Side-chain substitutions in an antibody Fv modelled against an AlpA family regulator

A leucine at the end of a helix, just ahead of a loop rich in glycine and proline, is the most distinctive residue of the site examined here. It belongs to an AlpA family transcriptional regulator from Desulfovibrionaceae, and the sequence used may represent one domain of that protein. All structures and binding outcomes described here are computed predictions, not measurements.

Target sequence: MRKVQTSLVDLAEKLPPIISRSHVEKFLGGVISSKSLANLDSLGEGPPKIKISGKVAYRTEELLTWLSTRSFAFEKGDTHAPR

Starting Fv: VH: QVQLQESGPGLVKPSETLSLTCTVSGGSIISDDSLLGWIRQPPGKGLEWIGSIHDDGHTIYNPSLKSRVTISVDTSKNQFSLKMNSMTAADTAVYYCARLDNSDIYGDGGYRRRYEYYWGQGTLVTVSS VL: QSALTQPPSVSGAPGQRVAISCTGSSAHIDFDFNVHWYQQLPRTAPKLLIYGNINRQSGVPDRFSGSQSGTSASLVITGLQPEDEADYFCQSTDLILLKKVFGTGTKVTVL

Here is the predicted structure of the unmutated complex.
Amino acid sequence: MRKVQTSLVDLAEKLPPIISRSHVEKFLGGVISSKSLANLDSLGEGPPKIKISGKVAYRTEELLTWLSTRSFAFEKGDTHAPR
Amino acid sequence: QVQLQESGPGLVKPSETLSLTCTVSGGSIISDDSLLGWIRQPPGKGLEWIGSIHDDGHTIYNPSLKSRVTISVDTSKNQFSLKMNSMTAADTAVYYCARLDNSDIYGDGGYRRRYEYYWGQGTLVTVSS
Amino acid sequence: QSALTQPPSVSGAPGQRVAISCTGSSAHIDFDFNVHWYQQLPRTAPKLLIYGNINRQSGVPDRFSGSQSGTSASLVITGLQPEDEADYFCQSTDLILLKKVFGTGTKVTVL
């Protein structure tokens, strides 16, 4: 079974334009926690981040672009119109 | 432009502590967007990440080295440092300091991603009696 | 255990195409494979060429390109030049152990 990278960027229309690190888990349905993002940021592997009033936040389109590099759909049979 | 330079002893005796300093020029070491770190390379071999520190003092270390490594920042001197205890011959390597800037620039022309990785020249540390 | 495996060496004549693979060997890297590529000339510090699998760093010629599929990534050099003779390393992360992982390195030789 082959993994196929999938894009999540179209979800930006359904999310706030900016998401703080503390609220990422809530807005993304629990697929990534604020602690996981803090750890990735400590390793330099997190999404591009911004600071607003001393708090770490992410522009939603960029967070979703970054998340898309870590997201896969499984290729099944003759399903070949990837998004 | 940002430049990094390692300084410290080139020779360390077994069981002693290595202390290295990285001096940052061409920019402030205190930056919301930067991650400071140390990487080493044994002669003729590959690279090994030692650890990193944020501008707020939060650290993360390679688990294999964590028990004997400390990274710290001295903002008044625009420097950060590495201490590594209990040195052995296996620790002989070129030690690099490095700075990663990974941030957004959002202006009139829209989004621009800034991903810049600055390395020092490296300093050879030999562990020998 | 986390590893990024590269061929020890590749070679090509000037003007030819060479490719360097970087393969994650651990399930810990399988879903989070995001690869950076560095060039290291003799006795110098590594220089970032490609970040995030595909993005060329400023000043890097467009004959260098990166790609990723599954748990494997590639650096491709087209139009090989004598100055491209160097060591090349991939780098990613192990998100379970929380560490940066460098590849084993590939020496590119220009014939």

Antibody residues carry the prefix HC (heavy chain) or LC (light chain) and are numbered sequentially along each chain; unprefixed residues are the target's. In the starting model, HC L35, HC W49, HC I60, LC L98 and LC K100 surround the leucine, L43. Nearby, LC H36 hydrogen-bonds to E45, while HC D104 lies close to the like charge of E62. Each mutant is made from, and compared with, the best design so far, called the template.

(1) HC N102H with LC L98Y scores about level with the template. In CDR-L3, the tyrosine keeps the leucine's contacts with N39 and L43, reaches L40 and hydrogen-bonds to S36. The histidine in CDR-H3 only grazes G44, much as the asparagine does. The wider contact brings no net benefit, and neither substitution is kept.

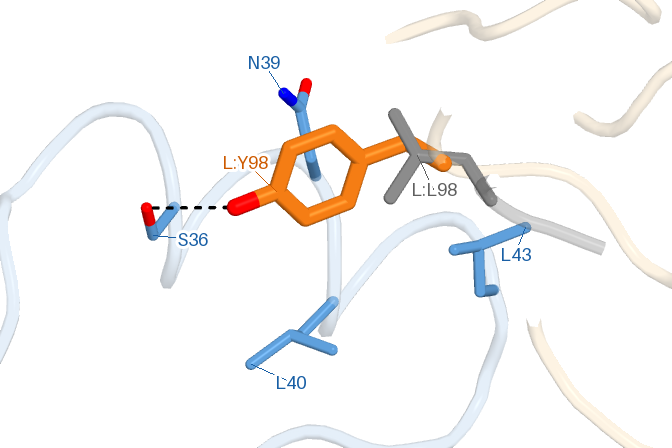
LC L98Y beside target S36, N39, L40 and L43, with the old side chain gray, the new one orange and target residues blue. Each close-up shows one of several predicted models, with close polar atoms joined by dashes; the description keeps to bonds found in a majority of the models.

(2) LC F31W with LC D32Q leaves predicted binding essentially unchanged, and the template stands. Neither aromatic residue at this CDR-L1 position holds a steady contact. The glutamine gives up the aspartate's salt bridge to R70, which suggests that this bridge contributes little here.

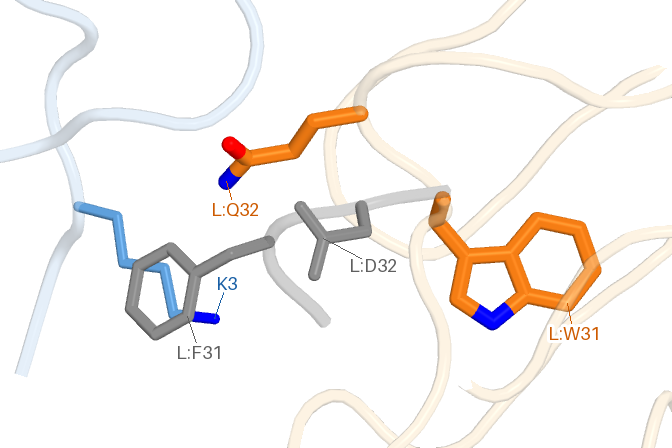
LC F31W and LC D32Q near target K3, with the old binder laid onto the new pose.

(3) HC L100Q makes no appreciable difference to predicted binding and is not retained. Like the leucine, the glutamine rests against G44, and it adds a hydrogen bond to that residue's backbone. The bond may simply repay the cost of removing water from the amide.

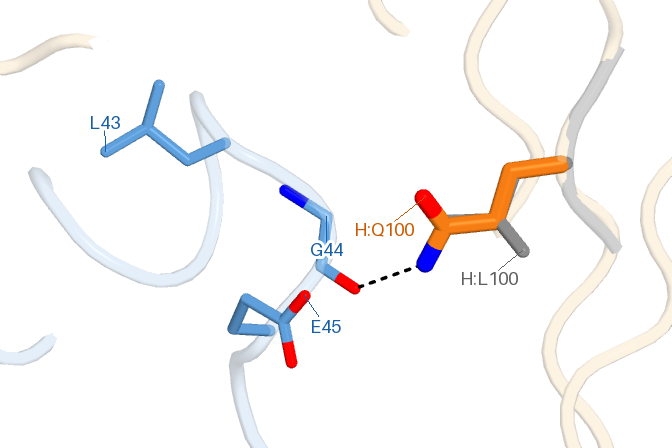
HC L100Q beside target L43, G44 and E45, with the old binder superposed on the new pose.

(4) HC D33N is predicted to strengthen binding. The aspartate in CDR-H1 has no stable partner, whereas the asparagine lies against P48 and hydrogen-bonds to the K49 backbone. An amide can donate a hydrogen bond where a carboxylate cannot, and it is easier to bury, either of which could explain the gain. This mutant becomes the template.

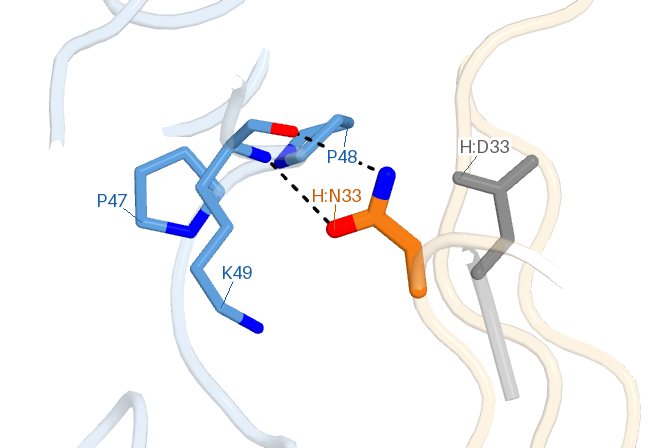
HC D33N beside target P47, P48 and K49, with the old binder superposed on the new pose.

(5) HC D104H with LC F31D scores below the template and is dropped. The histidine replaces the like-charge pairing with a hydrogen bond to E62. In the current template, however, LC F31 lies against I32, L67 and R70, and the aspartate trades these for a K3 salt bridge and contact with H80 as the pose shifts. The lost nonpolar packing may outweigh the polar gains.

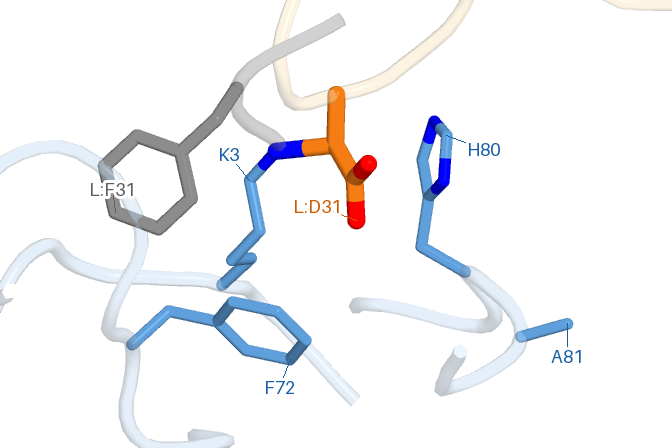
LC F31D beside target K3, F72, H80 and A81, with the old binder superposed on the new pose.

(6) With HC L100E and HC D104N, predicted binding is weaker, so the template is unchanged. The glutamate scarcely reaches G44, on which the leucine rests, and the asparagine touches P48 instead of E62. The pose moves, and HC Y115 loses its hydrogen bond to E45. A new acid near E45 is a plausible cause, although the two effects cannot be separated.

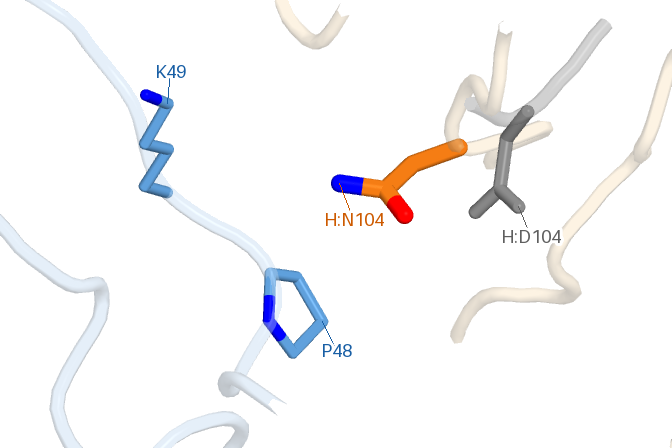
HC D104N beside target P48 and K49, with the old binder superposed on the new pose.

(7) HC Y111P with HC R112V scores above the template. The proline preserves the tyrosine's packing against E61 and E62, and a hydrogen bond from its own backbone to T65 replaces the tyrosine's bond to the E62 backbone. The valine brushes T65, while the arginine has no steady contact. Proline may stiffen CDR-H3 in a shape that suits this helix, but the gain belongs to the pair, and both are carried forward.

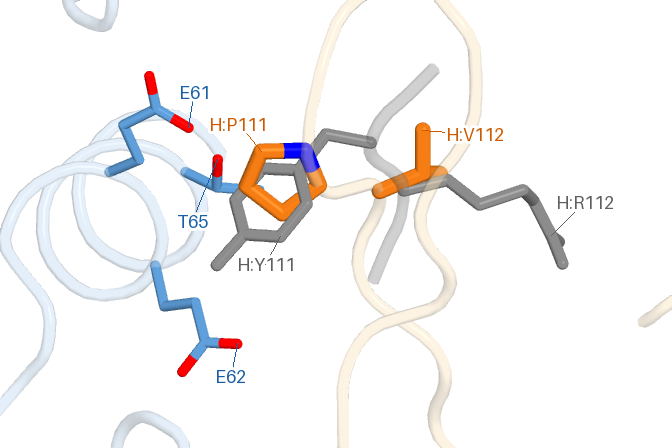
HC Y111P and HC R112V beside target E61, E62 and T65.

(8) HC Y115R with LC K99A is predicted to weaken binding greatly and is discarded. The tyrosine's packing and hydrogen bond at E45 give way to an arginine salt bridge and a bond to the G44 backbone. LC position 99 remains marginal to L43. Although the new charge pair looks attractive, the pose shifts, parting HC H54 from S42 and HC D56 from K51, which may cost more than the bridge returns.

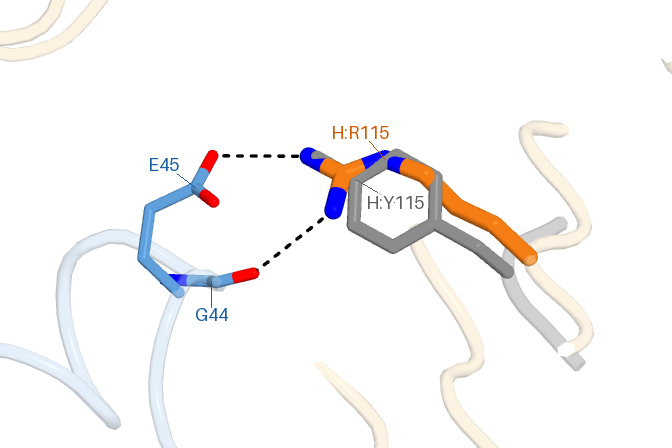
HC Y115R beside target G44 and E45, with the old binder superposed on the new pose.

(9) HC N33S with LC D30Q scores far below the template, and neither is kept. The serine, perhaps too short, loses the asparagine's hold on P48 and the K49 backbone. The neutral glutamine loses the salt bridge that LC D30 now makes with R70. Both chains thus give up an attachment, and the pose changes.

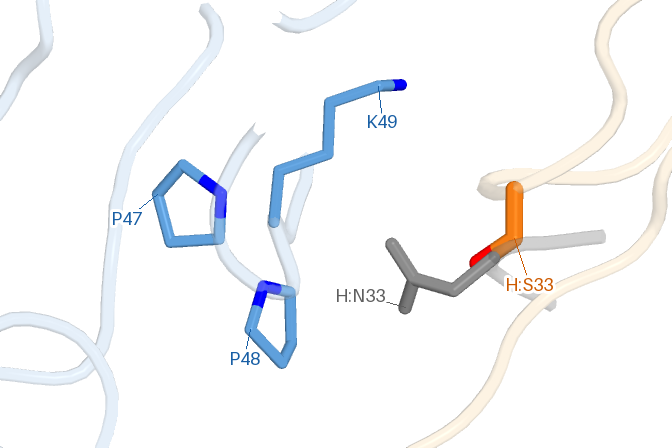
HC N33S beside target P47, P48 and K49.

(10) Predicted binding is much weaker with HC N102T and LC N55R, which are set aside. In this template HC N102 hydrogen-bonds to the backbones of G44 and G46, and the shorter, branched threonine makes no lasting contact. The arginine in CDR-L2 loses only a faint touch on Q5. The pose shifts, and the missing backbone bonds seem the likelier cause.

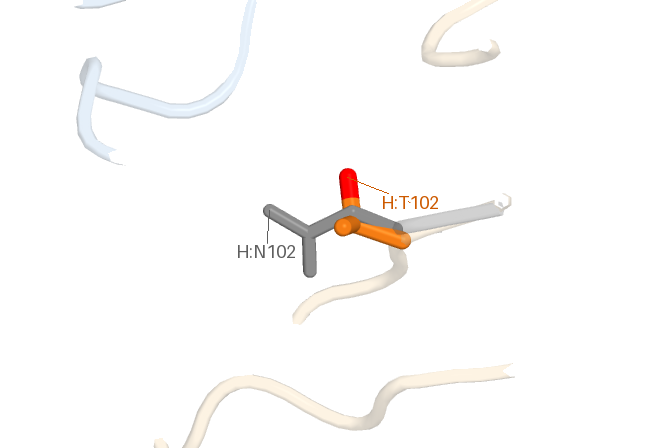
HC N102T, with the old binder superposed on the new pose and no target residue close enough to draw.

(11) HC D104E with LC N34I is predicted to weaken binding and is not adopted. The glutamate keeps a negative charge beside E62 but loses the aspartate's contact with P48, and HC P111 loses its bond to T65. The isoleucine settles against R70, which the asparagine only skims. That gain apparently fails to offset the disturbance along CDR-H3.

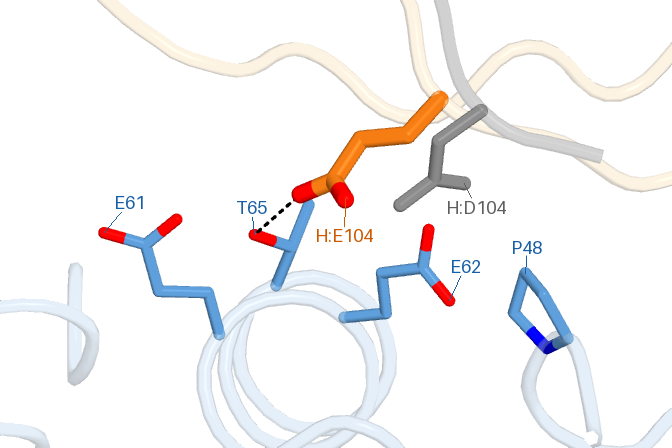
HC D104E beside target P48, E61, E62 and T65.

(12) HC N102L with HC Y106F scores far below the template and is rejected. The mutant cannot be placed on the target with confidence, so its contacts are unknown. Chemically, leucine lacks the amide that bonds to G44 and G46 in the template, and phenylalanine lacks the hydroxyl available to E62. Either loss could matter.

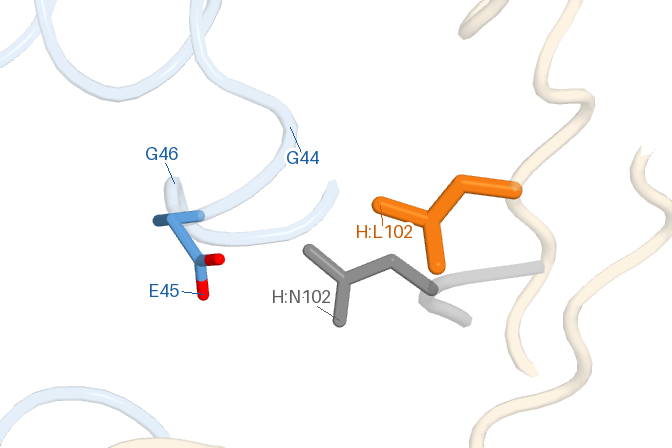
HC N102L with target G44, E45 and G46.

(13) With HC D104V and HC R113F, predicted binding is stronger. The valine still touches P48 and E62, adds T65 and removes the like charge. The phenylalanine exchanges the arginine's hydrogen bond to T69 for packing against P48, W66 and T69. Together they appear to cover a largely nonpolar patch that suits charged side chains poorly. Their separate shares are unknown, and both enter the template.

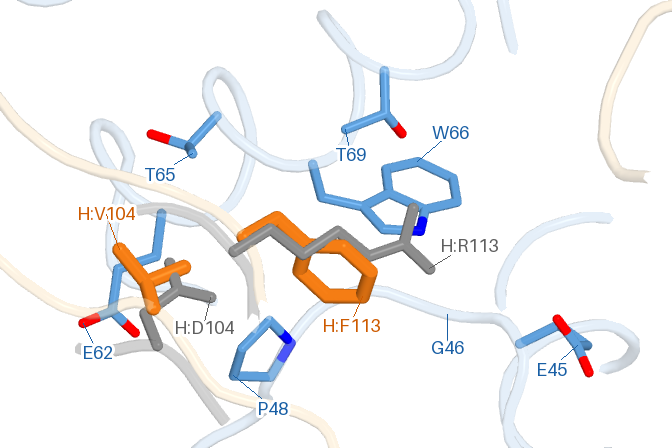
HC D104V and HC R113F among target P48, E62, T65, W66 and T69.

(14) HC S103A with LC F33P is predicted to weaken binding sharply, and the template stands. The alanine loses only the serine's slight contact with P48. The proline touches R70 and F72 but lacks the backbone hydrogen bond that LC F33 makes to R70. It may reshape CDR-L1, since the pose shifts and heavy-chain contacts with S42 and K51 rearrange or break.

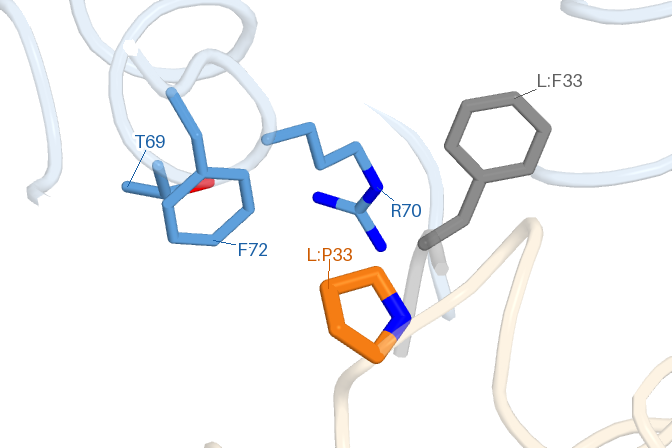
LC F33P beside target T69, R70 and F72.

(15) HC N33E scores below the template and is not kept. Glutamate and asparagine both lie against P48 and K49 and bond to the K49 backbone, so the contacts do not explain the difference. Because aspartate also fares worse than asparagine, a negative charge may be costly to bury here.

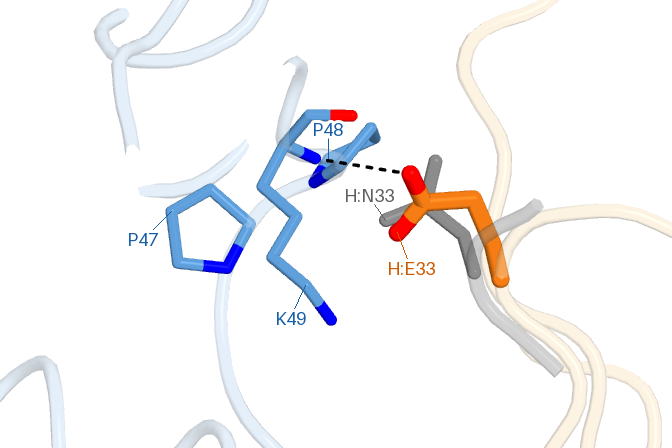
HC N33E beside target P47, P48 and K49.

(16) LC T93V leaves predicted binding about the same, and the threonine stays. The two side chains are similar in shape and both touch L43 and E45, which suggests that the hydroxyl is dispensable.

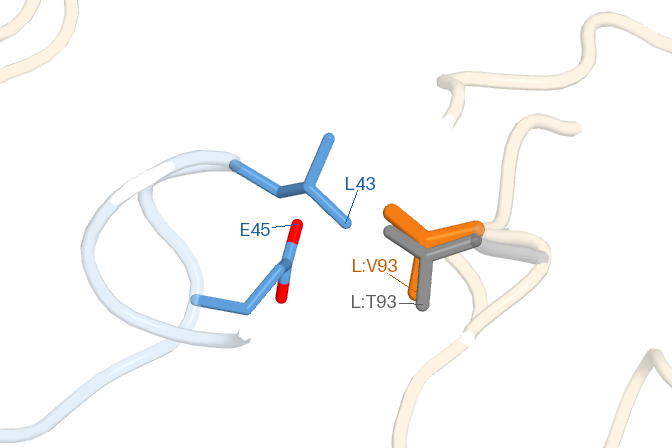
LC T93V beside target L43 and E45.

(17) Predicted binding is weaker with HC N102H and HC V112H, and neither is retained. HC H102 keeps the bond to the G46 backbone and touches P48 but loses the bond to G44, while HC position 112 still only brushes T65. HC N102H is tolerated in mutant 1, possibly because the asparagine in that earlier template has no such bonds to lose.

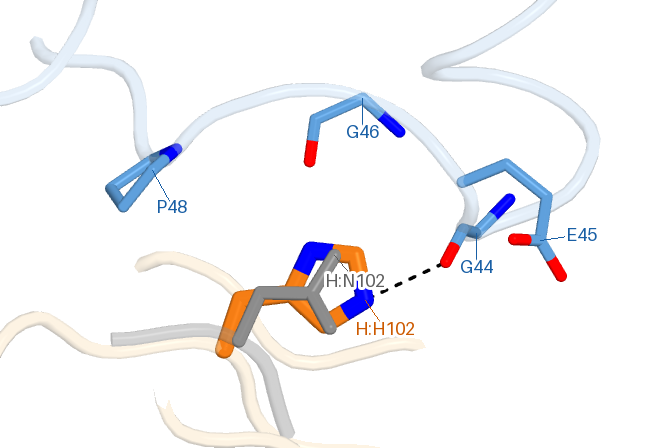
HC N102H beside target G44, E45, G46 and P48.

(18) HC I60S scores on a par with the template and is not carried forward. The isoleucine in CDR-H2 lies against S42 and L43, whereas the serine hardly reaches S42. The other residues around L43 may make this packing redundant.

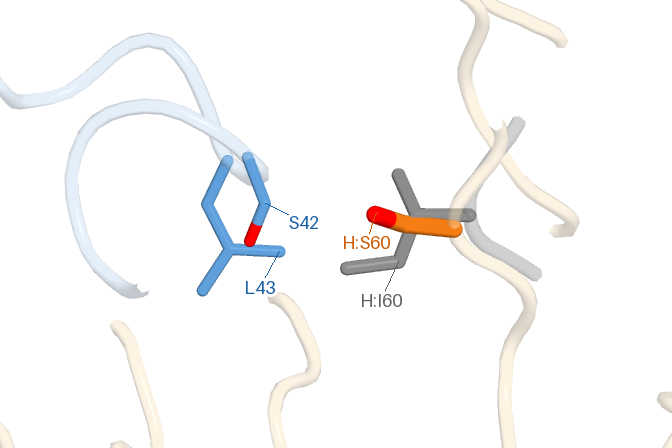
HC I60S beside target S42 and L43.

The best design overall is mutant 13, which carries HC D33N, HC D104V, HC Y111P, HC R112V and HC R113F with an unchanged light chain. Its predicted binding is far stronger than that of the starting Fv, and its interface is modelled with moderate confidence.

Final Fv: VH: QVQLQESGPGLVKPSETLSLTCTVSGGSIISDNSLLGWIRQPPGKGLEWIGSIHDDGHTIYNPSLKSRVTISVDTSKNQFSLKMNSMTAADTAVYYCARLDNSVIYGDGGPVFRYEYYWGQGTLVTVSS VL: QSALTQPPSVSGAPGQRVAISCTGSSAHIDFDFNVHWYQQLPRTAPKLLIYGNINRQSGVPDRFSGSQSGTSASLVITGLQPEDEADYFCQSTDLILLKKVFGTGTKVTVL

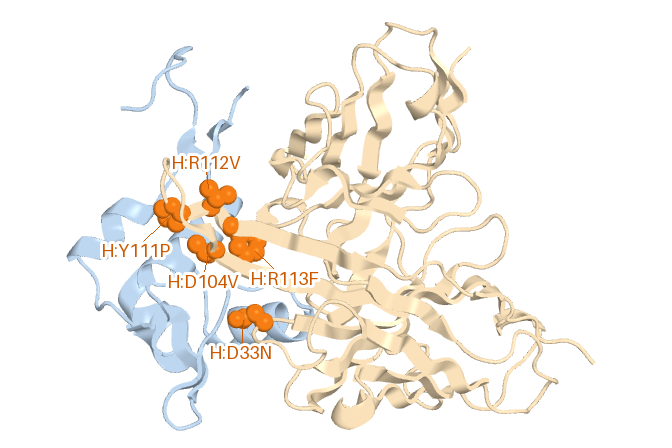
The whole final complex, with the target pale blue, the binder pale orange and side chains that differ from the start as orange spheres.

The predictions favor neutral amides against the target backbone from G44 to K49. Asparagine at HC 33 is the clearest case, since single substitutions place it above both acids. Asparagine also appears preferred at HC 102 once it bridges G44 and G46, although that evidence comes from pairs. Against P48 and the helix bearing E62, T65, W66 and T69, the models favor nonpolar side chains: valine at HC 104 with phenylalanine at HC 113, and proline at HC 111 with valine at HC 112.

The rest of the modelled interface encloses L43 with HC L35, HC W49 and LC K100, and supplies E45 with polar partners in HC Y115, LC N34, LC H36 and LC K100. Further hydrogen bonds run from HC H54 to S42, from HC Y106 to E62 and from the LC F33 backbone to R70. Serine at HC 60, glutamine at HC 100 and valine at LC 93 are tolerated without benefit.

The predictions disfavor an acid at HC 33 and, less certainly because the substitutions are paired, acids at HC 100 or HC 104, arginine at HC 115 and proline at LC 33. They also give little reason to pursue an extra salt bridge at the expense of the existing arrangement, as every mutant with a shifted pose scores below its template.